Client: The target is a DUF2147 domain-containing protein from Seonamhaeicola sp. S2-3: MISSPTIDQDIMGSWEGCDGRVITFTKEDDKVIGRYTKLGGLEKYKFTLNEVGYRLKEQSVGNYIGTVKWQNLSGKETWKKVIVSIENNIYADNQSDACSKEMKRVEL

The starting nanobody, numbered sequentially along its chain, is: QVQLQESGGGLVQAGGSLRLSCAASGSISDDSIVGWYRQAPGKQREFVAISLESMSNYAGSVKGRFTISRDNAKNTVYLQMNSLEPEDTAVYYCNVWPDDGEYWGQGTQVTVSA

This is the structural model for those sequences.
Amino acid sequence: MISSPTIDQDIMGSWEGCDGRVITFTKEDDKVIGRYTKLGGLEKYKFTLNEVGYRLKEQSVGNYIGTVKWQNLSGKETWKKVIVSIENNIYADNQSDACSKEMKRVEL
Amino acid sequence: QVQLQESGGGLVQAGGSLRLSCAASGSISDDSIVGWYRQAPGKQREFVAISLESMSNYAGSVKGRFTISRDNAKNTVYLQMNSLEPEDTAVYYCNVWPDDGEYWGQGTQVTVSA
């Protein structure tokens, strides 16, 4: 399948981390929202499917800022500031845990 | 409340370099997003660069020519601008984002002549 013009710097869509987790980004109003559509190793930290874990805003093509969710083993959440780059269909950020710091685009 | 003061702007010939500085009146925490934006006459303010910890992102038009950095010991953010072009002419603003809020400097004029 040839997708419609795919911007290899566009965050919209789904991204797989190193433990089988998948984060899916959609635009909701003027925000970019990331939800866990597969949990992988995150289930251990009491994440649940489709909960919001990312709240981002586009700065320019392929550049986003915002916050990302962390949870400890008891499920206590905190939100950390994050910057995100998308280049060549590679997601990279500087605040997620190791399996989400670099992700590759996938289709669900 | 943090106050930001830019310096280092001026007139430079195309192909030249400038280094902008942004001094903060208080401590810039490691988890603050810092950035540079610019506004040319008659245009909307546009993103130039941001940095958080060890990661930096750039607008495509300046990537490879501009470098953002910070020195937290001096509470200062820098923008090194190389290979300047007339299209880089603008007022450059420093920005610090401790949370989803923001603090802005007054801006410094950069003018690149042919």
């Amino acid at each position: 399948m040839i997708s419609s013009p795919t911007i290899d710097q566009d965050i919209m869509g789904s991204w797989e981390g190193c433990d089988g987790r998948v984060i899916t980004f959609t635009k909701e109003d003027d925000k970019v929202i990331g939800r866990y559509t597969k949990l992988g190793g995150l289930e251990k930290y009491k994440f649940t499917l489709n909960e919001v874990g990312y709240r981002l805003k586009e700065q320019s093509v392929g550049n986003y800022i915002g916050t990302v969710k962390w949870q400890n083993l008891s499920g206590k959440e905190t939100w950390k500031k994050v910057i995100v780059s998308i280049e060549n269909n590679i997601y990279a950020d500087n605040q997620s845990d190791a399996c989400s710091k670099e992700m590759k685009r996938v289709e669900l | 409340q943090v106050q930001l003061q830019e310096s280092g702007g001026g007139l430079v010939q195309a192909g030249g370099s400038l280094r902008l500085s942004c001094a903060a009146s208080g401590s810039i925490s490691d988890d603050s997003i810092v950035g540079w934006y610019r506004q040319a006459p008659g245009k909307q303010r546009e993103f130039v660069a941001i940095s958080l910890e060890s990661m930096s992102n750039y607008a495509g038009s300046v990537k490879g020519r501009f470098t953002i950095s910070r020195d937290n010991a001096k509470n200062t953010v820098y923008l090194q601008m190389n290979s300047l072009e007339p299209e880089d002419t603008a007022v450059y603003y420093c920005n610090v984002w401790p949370d989803d809020g923001e603090y802005w400097g007054q801006g410094t004029q950069v003018t690149v002549s042919a």

Consultant: All structures here are computer models, and every effect on binding is predicted from them rather than measured.

Client: The first variant changes S to P at position 32 in CDR1 and S to I at position 56 in CDR2. These serines graze target K81 and I83, respectively. How does binding compare with the start?

Consultant: It is predicted to be worse, and no reliable bound arrangement emerges. Proline may distort CDR1, but either mutation could be responsible.

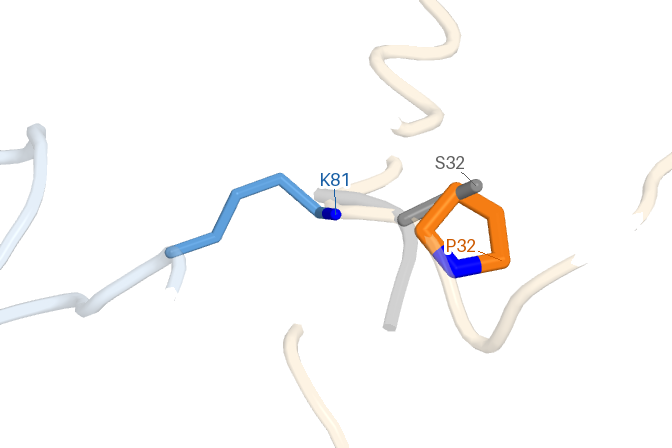
S to P at position 32 near target K81, with the old side chain gray, the new one orange and target residues blue. Each close-up shows one of several predicted models, with close polar atoms joined by dashes; the text goes by what most predictions agree on, which may be fewer bonds.

Client: Verdict on I to V at position 33 with S to M at 51? Binder I33 rests against target K81 and I83, while S51 only brushes I83.

Consultant: Neutral, by prediction. Both positions keep their contacts, so valine seems to cover the same patch and methionine finds nothing extra. The start remains the running best.

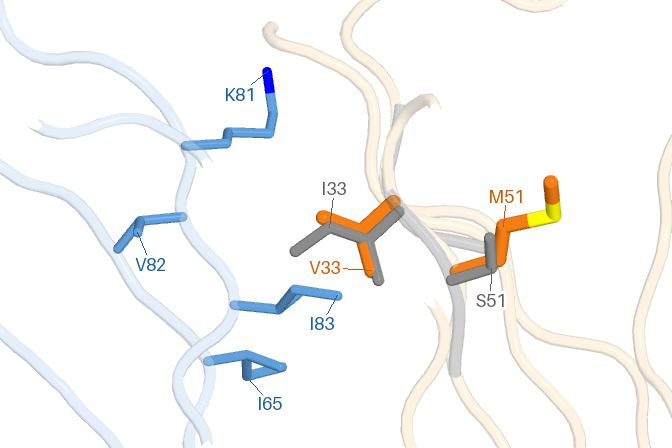
I to V at position 33 and S to M at 51, with target I65, K81, V82 and I83.

Client: Would E to Q at position 53 with P to A at 98, in CDR3, compromise the hold? Binder E53 skims target N94 and Q95, and the P98 backbone hydrogen-bonds to target K81.

Consultant: Unlikely; the predicted hold tightens, making this the running best. Binder Q53 keeps the same light contacts, and A98 merely grazes target K81, so contacts don't explain the gain. Shedding a charge or freeing CDR3 might.

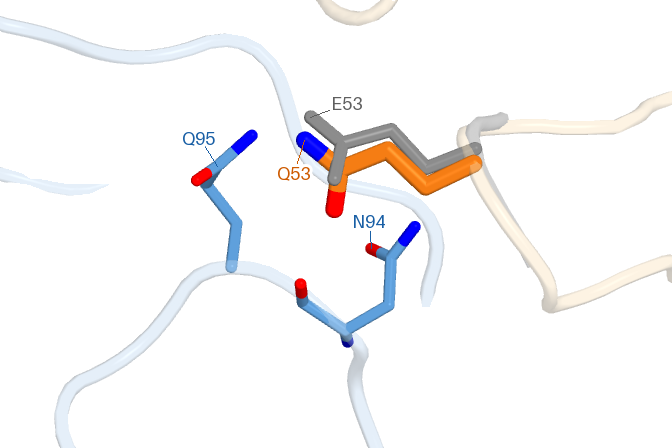
E to Q at position 53, with target N94 and Q95.

Client: Next come S to N at position 32 and L to F at 52. Binder S32 brushes target K81; L52 lies against target K81, V82, I83 and N94, with a backbone hydrogen bond to N94. How does this compare?

Consultant: Predicted binding is comparable, so neither is kept. Binder N32 has no lasting contact, and F52 keeps the backbone bond but loses packing with target N94. Binder N57 also stops nestling against target N63. The ring apparently adds little.

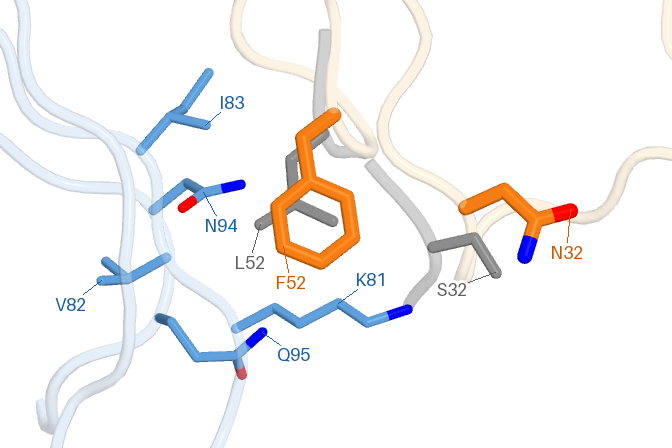
L to F at position 52 and S to N at 32, with target K81, V82, I83 and N94.

Client: Verdict on I to Y at position 33 with A to E at 98? In the running best, I33 meets target I65, K81 and I83, and A98 grazes K81.

Consultant: Detrimental in the model. Binder Y33 adds hydrogen bonds to the target backbone at G66 and V82, but E98 forms no salt bridge with K81. Binder F47, I50 and L52 lose packing with target S60, I83 and N94, respectively. Despite new contacts elsewhere, that shift may outweigh the added bonds.

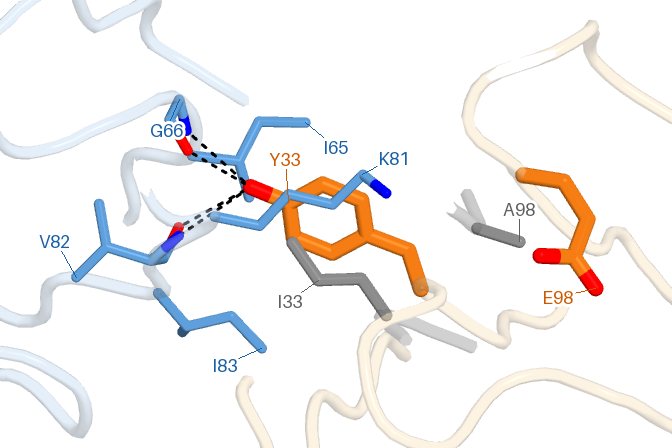
I to Y at position 33 and A to E at 98, with target I65, G66, K81 and V82.

Client: Would L to E at position 52 with Y to G at 58 weaken the hold? Binder L52 covers target K81 to I83 and N94, and the Y58 backbone bonds to target N63.

Consultant: Yes, severely, the model predicts. Binder G58 keeps its bond, but E52 has only a hydrogen bond to target N94, and binder N57 loses its bond to the target's V84 backbone. A charge probably suits this greasy patch poorly, though glycine could also loosen the binder.

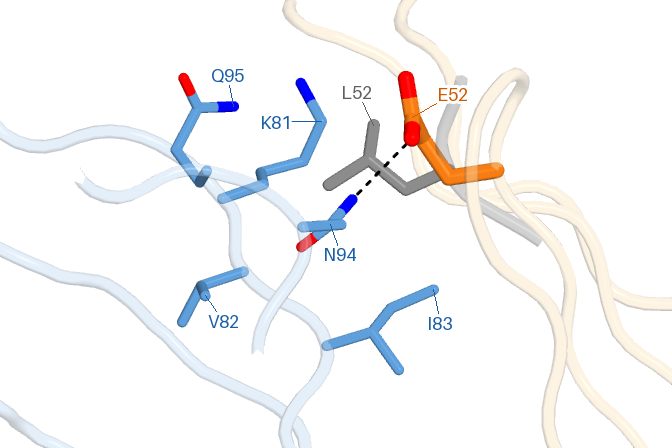
L to E at position 52, with target K81, V82, I83 and N94.

Client: How does the binder compare after D to E at position 31 and S to P at 51? The old residues lightly touch target K81 and I83, respectively.

Consultant: Predicted binding is far worse, with no trustworthy pose. Since methionine was tolerated at 51, proline's backbone restriction is a plausible cause, although it isn't isolated.

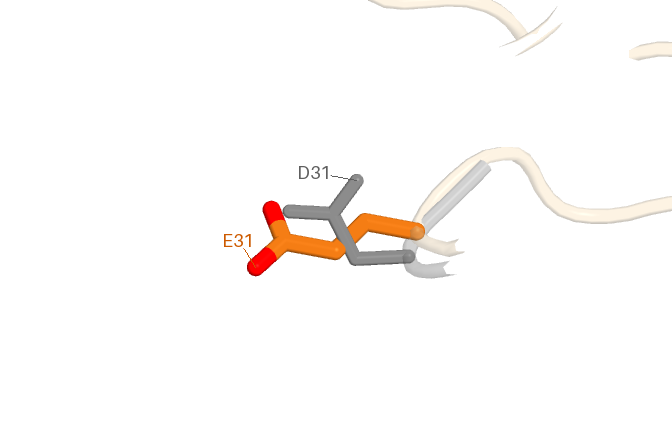
D to E at position 31, with no target residue close enough to draw.

Client: Verdict on I to F at position 50 with M to Y at 55, both in CDR2? Binder I50 sits against target I65 and I83, and M55 against I83, V84, D93 and N94.

Consultant: Strongly detrimental, as computed. Binder F50 also reaches target Q59, but Y55 loses V84 and D93. The hydrogen bonds from binder L52 to target N94 and from binder N57 to target V84 disappear. One or both rings may push CDR2 out of place.

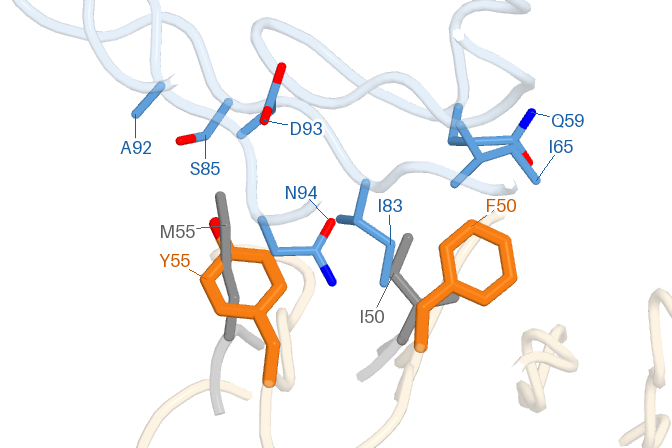
M to Y at position 55 and I to F at 50, with target Q59, I65, I83, D93 and N94.

Client: Would I to K at position 50 with Q to A at 53 loosen the hold? Binder I50 contacts target I65 and I83, while Q53 skims N94 and Q95.

Consultant: Yes, that is the prediction. Binder K50 keeps both isoleucine contacts and hydrogen-bonds to target Q59, while A53 just brushes N94. Placing a charge beside hydrophobic side chains may cost more than the bond repays.

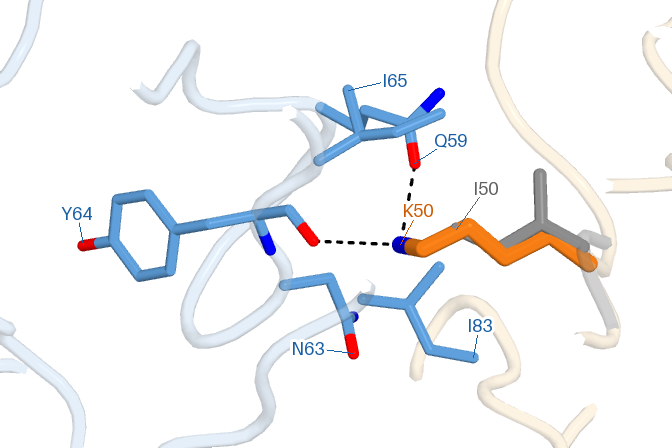
I to K at position 50, with target Q59, I65 and I83.

Client: Now I to K at position 50 comes with A to D at 98. The isoleucine leans on target I65 and I83, and the alanine grazes K81. How does that compare?

Consultant: It is predicted to bind far worse. Binder K50 again bonds to target Q59, D98 makes no salt bridge with target K81, and binder F47 loses target S60. Lysine is suspect in both variants, and the aspartate may add a penalty.

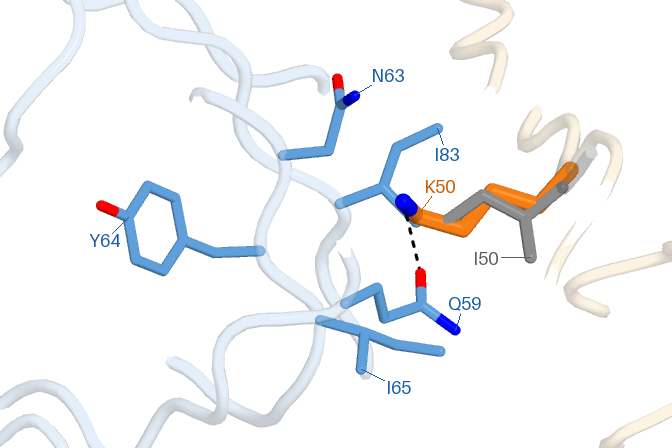
I to K at position 50, with target Q59, N63, Y64, I65 and I83.

Client: Verdict on L to A at position 52 with Q to G at 53? Binder L52 spans target K81 to I83 and N94, bonding to N94 through its backbone; Q53 skims N94 and Q95.

Consultant: Beneficial by prediction, and this becomes the running best. Binder A52 retains only packing with target I83 and N94, and G53 has no stable contact. Binder M55 now also reaches target S85 and A92, so trimming this turn may let CDR2 settle better. Neither mutation earns the credit alone.

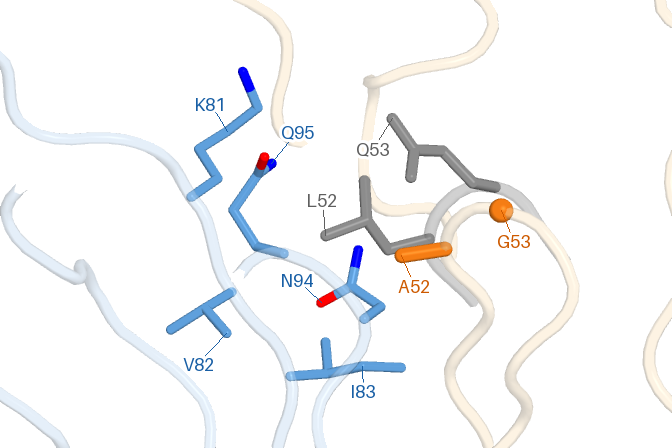
L to A at position 52 and Q to G at 53, with target K81, I83, N94 and Q95.

Client: Would I to L at position 28, in CDR1, with G to N at 53 compromise the hold? Neither old residue consistently touches the target.

Consultant: Unlikely; the predicted hold stays about the same, and neither is adopted. Binder L28 remains out of contact, while N53 hydrogen-bonds to target N94 without evident benefit. Glycine seems not to be essential there.

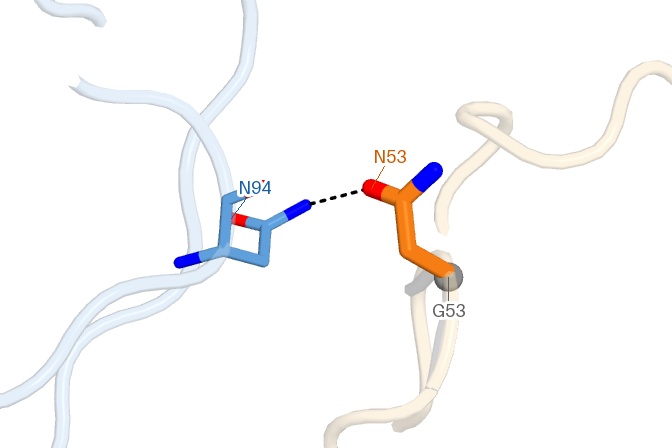
G to N at position 53, with target N94.

Client: How does binding compare after D to E at position 31 and M to L at 55? Binder D31 brushes target K81, and M55 spreads across target I83 to S85 and A92 to N94.

Consultant: It is predicted to be worse. Binder E31 only grazes target K81 and Q95, and L55 loses V84, A92 and N94. Methionine's long, flexible chain probably fits between these target segments better than branched leucine, though E31 may contribute.

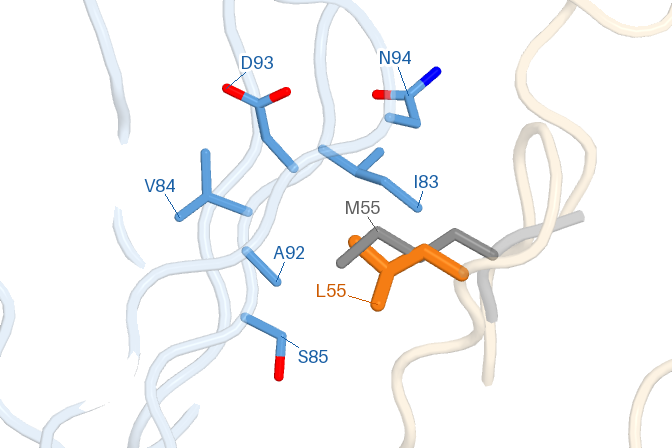
M to L at position 55, with target I83, V84, S85, A92, D93 and N94.

Client: Verdict on A to P at position 52 with D to E at 99? Binder A52 sits against target I83 and N94, and D99 forms a salt bridge with K81.

Consultant: Heavily detrimental in the prediction, with no dependable complex. Glutamate preserves the charge, so proline distorting CDR2 seems the likelier cause, but that is uncertain.

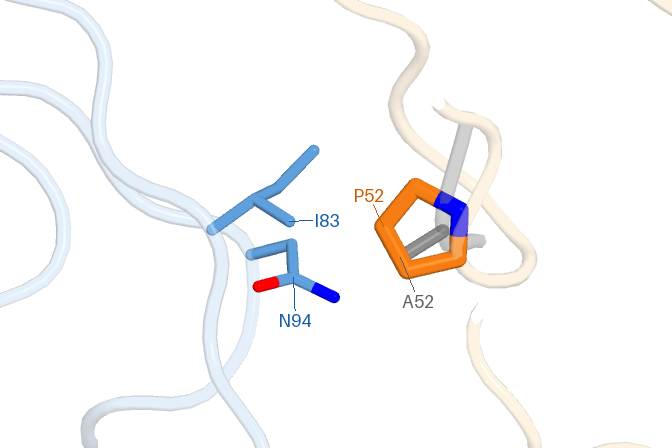
A to P at position 52, with target I83 and N94.

Client: Would I to Y at position 33 with W to N at 97 weaken the hold? Binder I33 meets target I65 and K81 to I83, while W97 covers I65 to T67 and K81.

Consultant: Unlikely; the modelled hold is similar, and the running best stands. Binder Y33 hydrogen-bonds to target N94 and the K81 and V82 backbone, while binder N97 and the A98 backbone bond to target K81. Tryptophan's packing and the salt bridge from binder D99 vanish, so gains and losses may cancel.

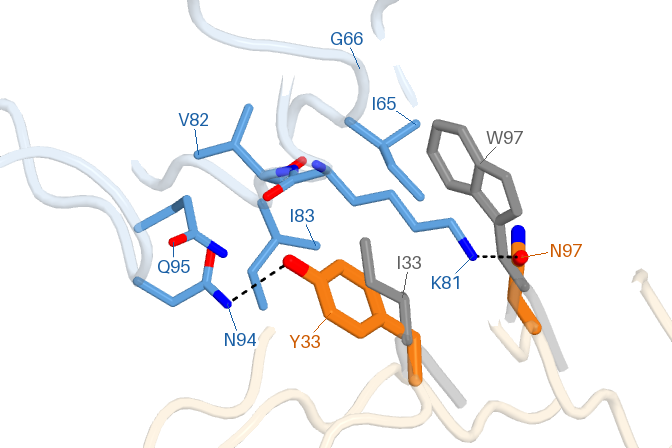
I to Y at position 33 and W to N at 97, with target I65, G66, K81, V82 and N94.

Client: How about N to A at position 57 with A to I at 98? Binder N57 rests against target N63 and hydrogen-bonds to the V84 backbone; A98 grazes K81.

Consultant: Predicted binding is worse than the running best. Binder A57 only brushes target N63, and I98 gains nothing. Alanine's side chain cannot hydrogen-bond to the target strand, which plausibly explains the decline.

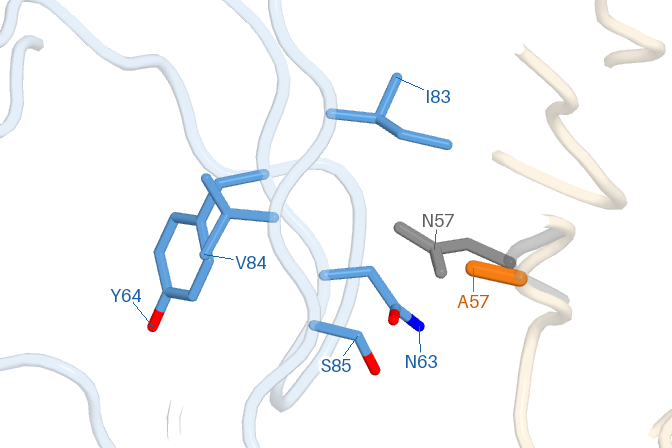
N to A at position 57, with target N63 and V84.

Client: Verdict on S to D at position 32 with A to L at 52? Binder S32 skims target K81, and A52 contacts I83 and N94.

Consultant: Detrimental, as modelled. Binder L52 recovers its earlier contacts, and D32 only grazes target K81. But binder M55 loses target V84 and S85, and binder N57 loses packing with target N63. This fits leucine hindering its neighbours, though aspartate could share the blame.

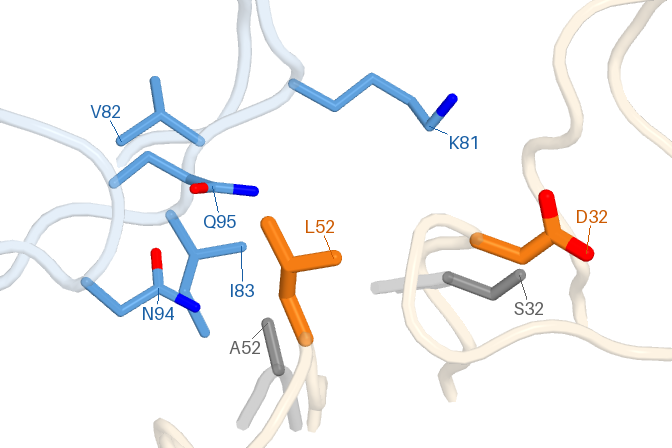
A to L at position 52 and S to D at 32, with target K81, V82, I83 and N94.

Client: Would N to I at position 57 with D to G at 99 compromise the hold? Binder N57 touches target N63 and bonds to the V84 backbone, and D99 pairs with K81.

Consultant: Yes, a weaker hold is predicted. Binder I57 lies against target N63 and I83 without the hydrogen bond, G99 loses the salt bridge, and binder I50 shifts from target I83 to Q59. Greasy contact apparently fails to repay these losses.

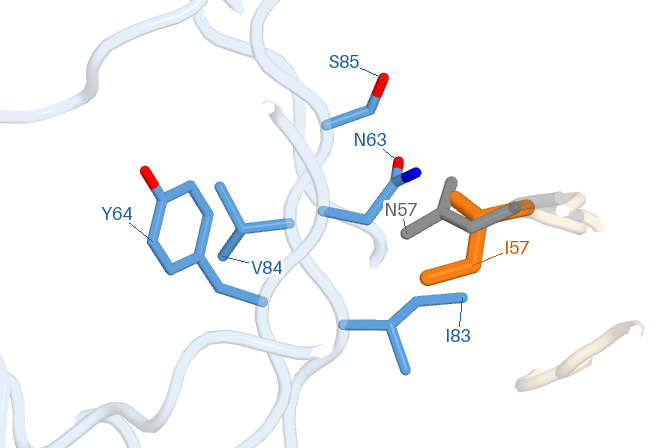
N to I at position 57, with target N63, I83 and V84.

Client: How does the binder compare after D to H at position 31 and N to S at 57? Binder D31 brushes target K81, while N57 meets N63 and bonds to the V84 backbone.

Consultant: It is expected to bind worse. Binder H31 still only skims target K81. Binder S57 hydrogen-bonds to target N63 but seems too short to reach V84, a bond lost with every replacement tried here.

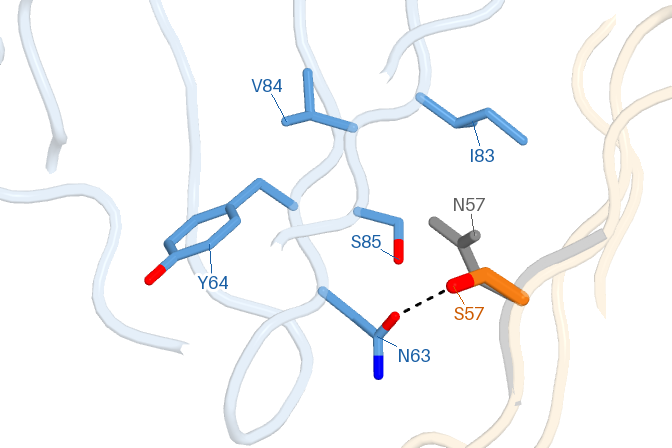
N to S at position 57, with target N63 and V84.

Client: Which design is best overall?

Consultant: The one carrying L to A at position 52, E to G at 53 and P to A at 98. It is predicted to bind far better than the start, with moderate confidence in the interface. Its sequence is: QVQLQESGGGLVQAGGSLRLSCAASGSISDDSIVGWYRQAPGKQREFVAISAGSMSNYAGSVKGRFTISRDNAKNTVYLQMNSLEPEDTAVYYCNVWADDGEYWGQGTQVTVSA

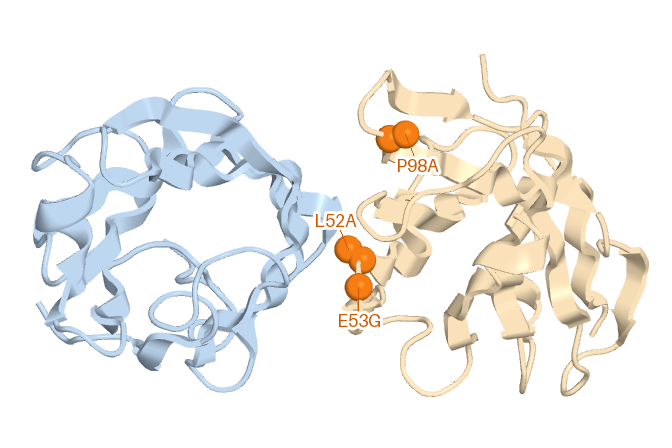
The whole final complex, with the target pale blue, the binder pale orange and side chains differing from the start as orange spheres.

Client: What does this target want from a binder?

Consultant: Mutations came in pairs, so individual preferences are inferences. The predictions favor moderately sized hydrophobic residues at binder positions 33 and 50, over the strands carrying target I65 and I83. They favor a small residue at 52, an uncharged one at 53, methionine at 55 reaching from target I83 to N94, and asparagine at 57 bonding to the target's V84 backbone.

In CDR3, they favor alanine at 98, with W97 covering target I65 to T67 and D99 pairing with target K81, although a hydrogen-bonding alternative fares similarly. Around the edge, binder Y37, F47, Y58 and K63 engage target Q59, S60, N63 and E87.

The predictions discourage proline at binder positions 32, 51 and 52, lysine at 50, acids at 52 and 98, and paired aromatic rings at 50 and 55. They favor keeping CDR2 well seated over adding contacts that displace it.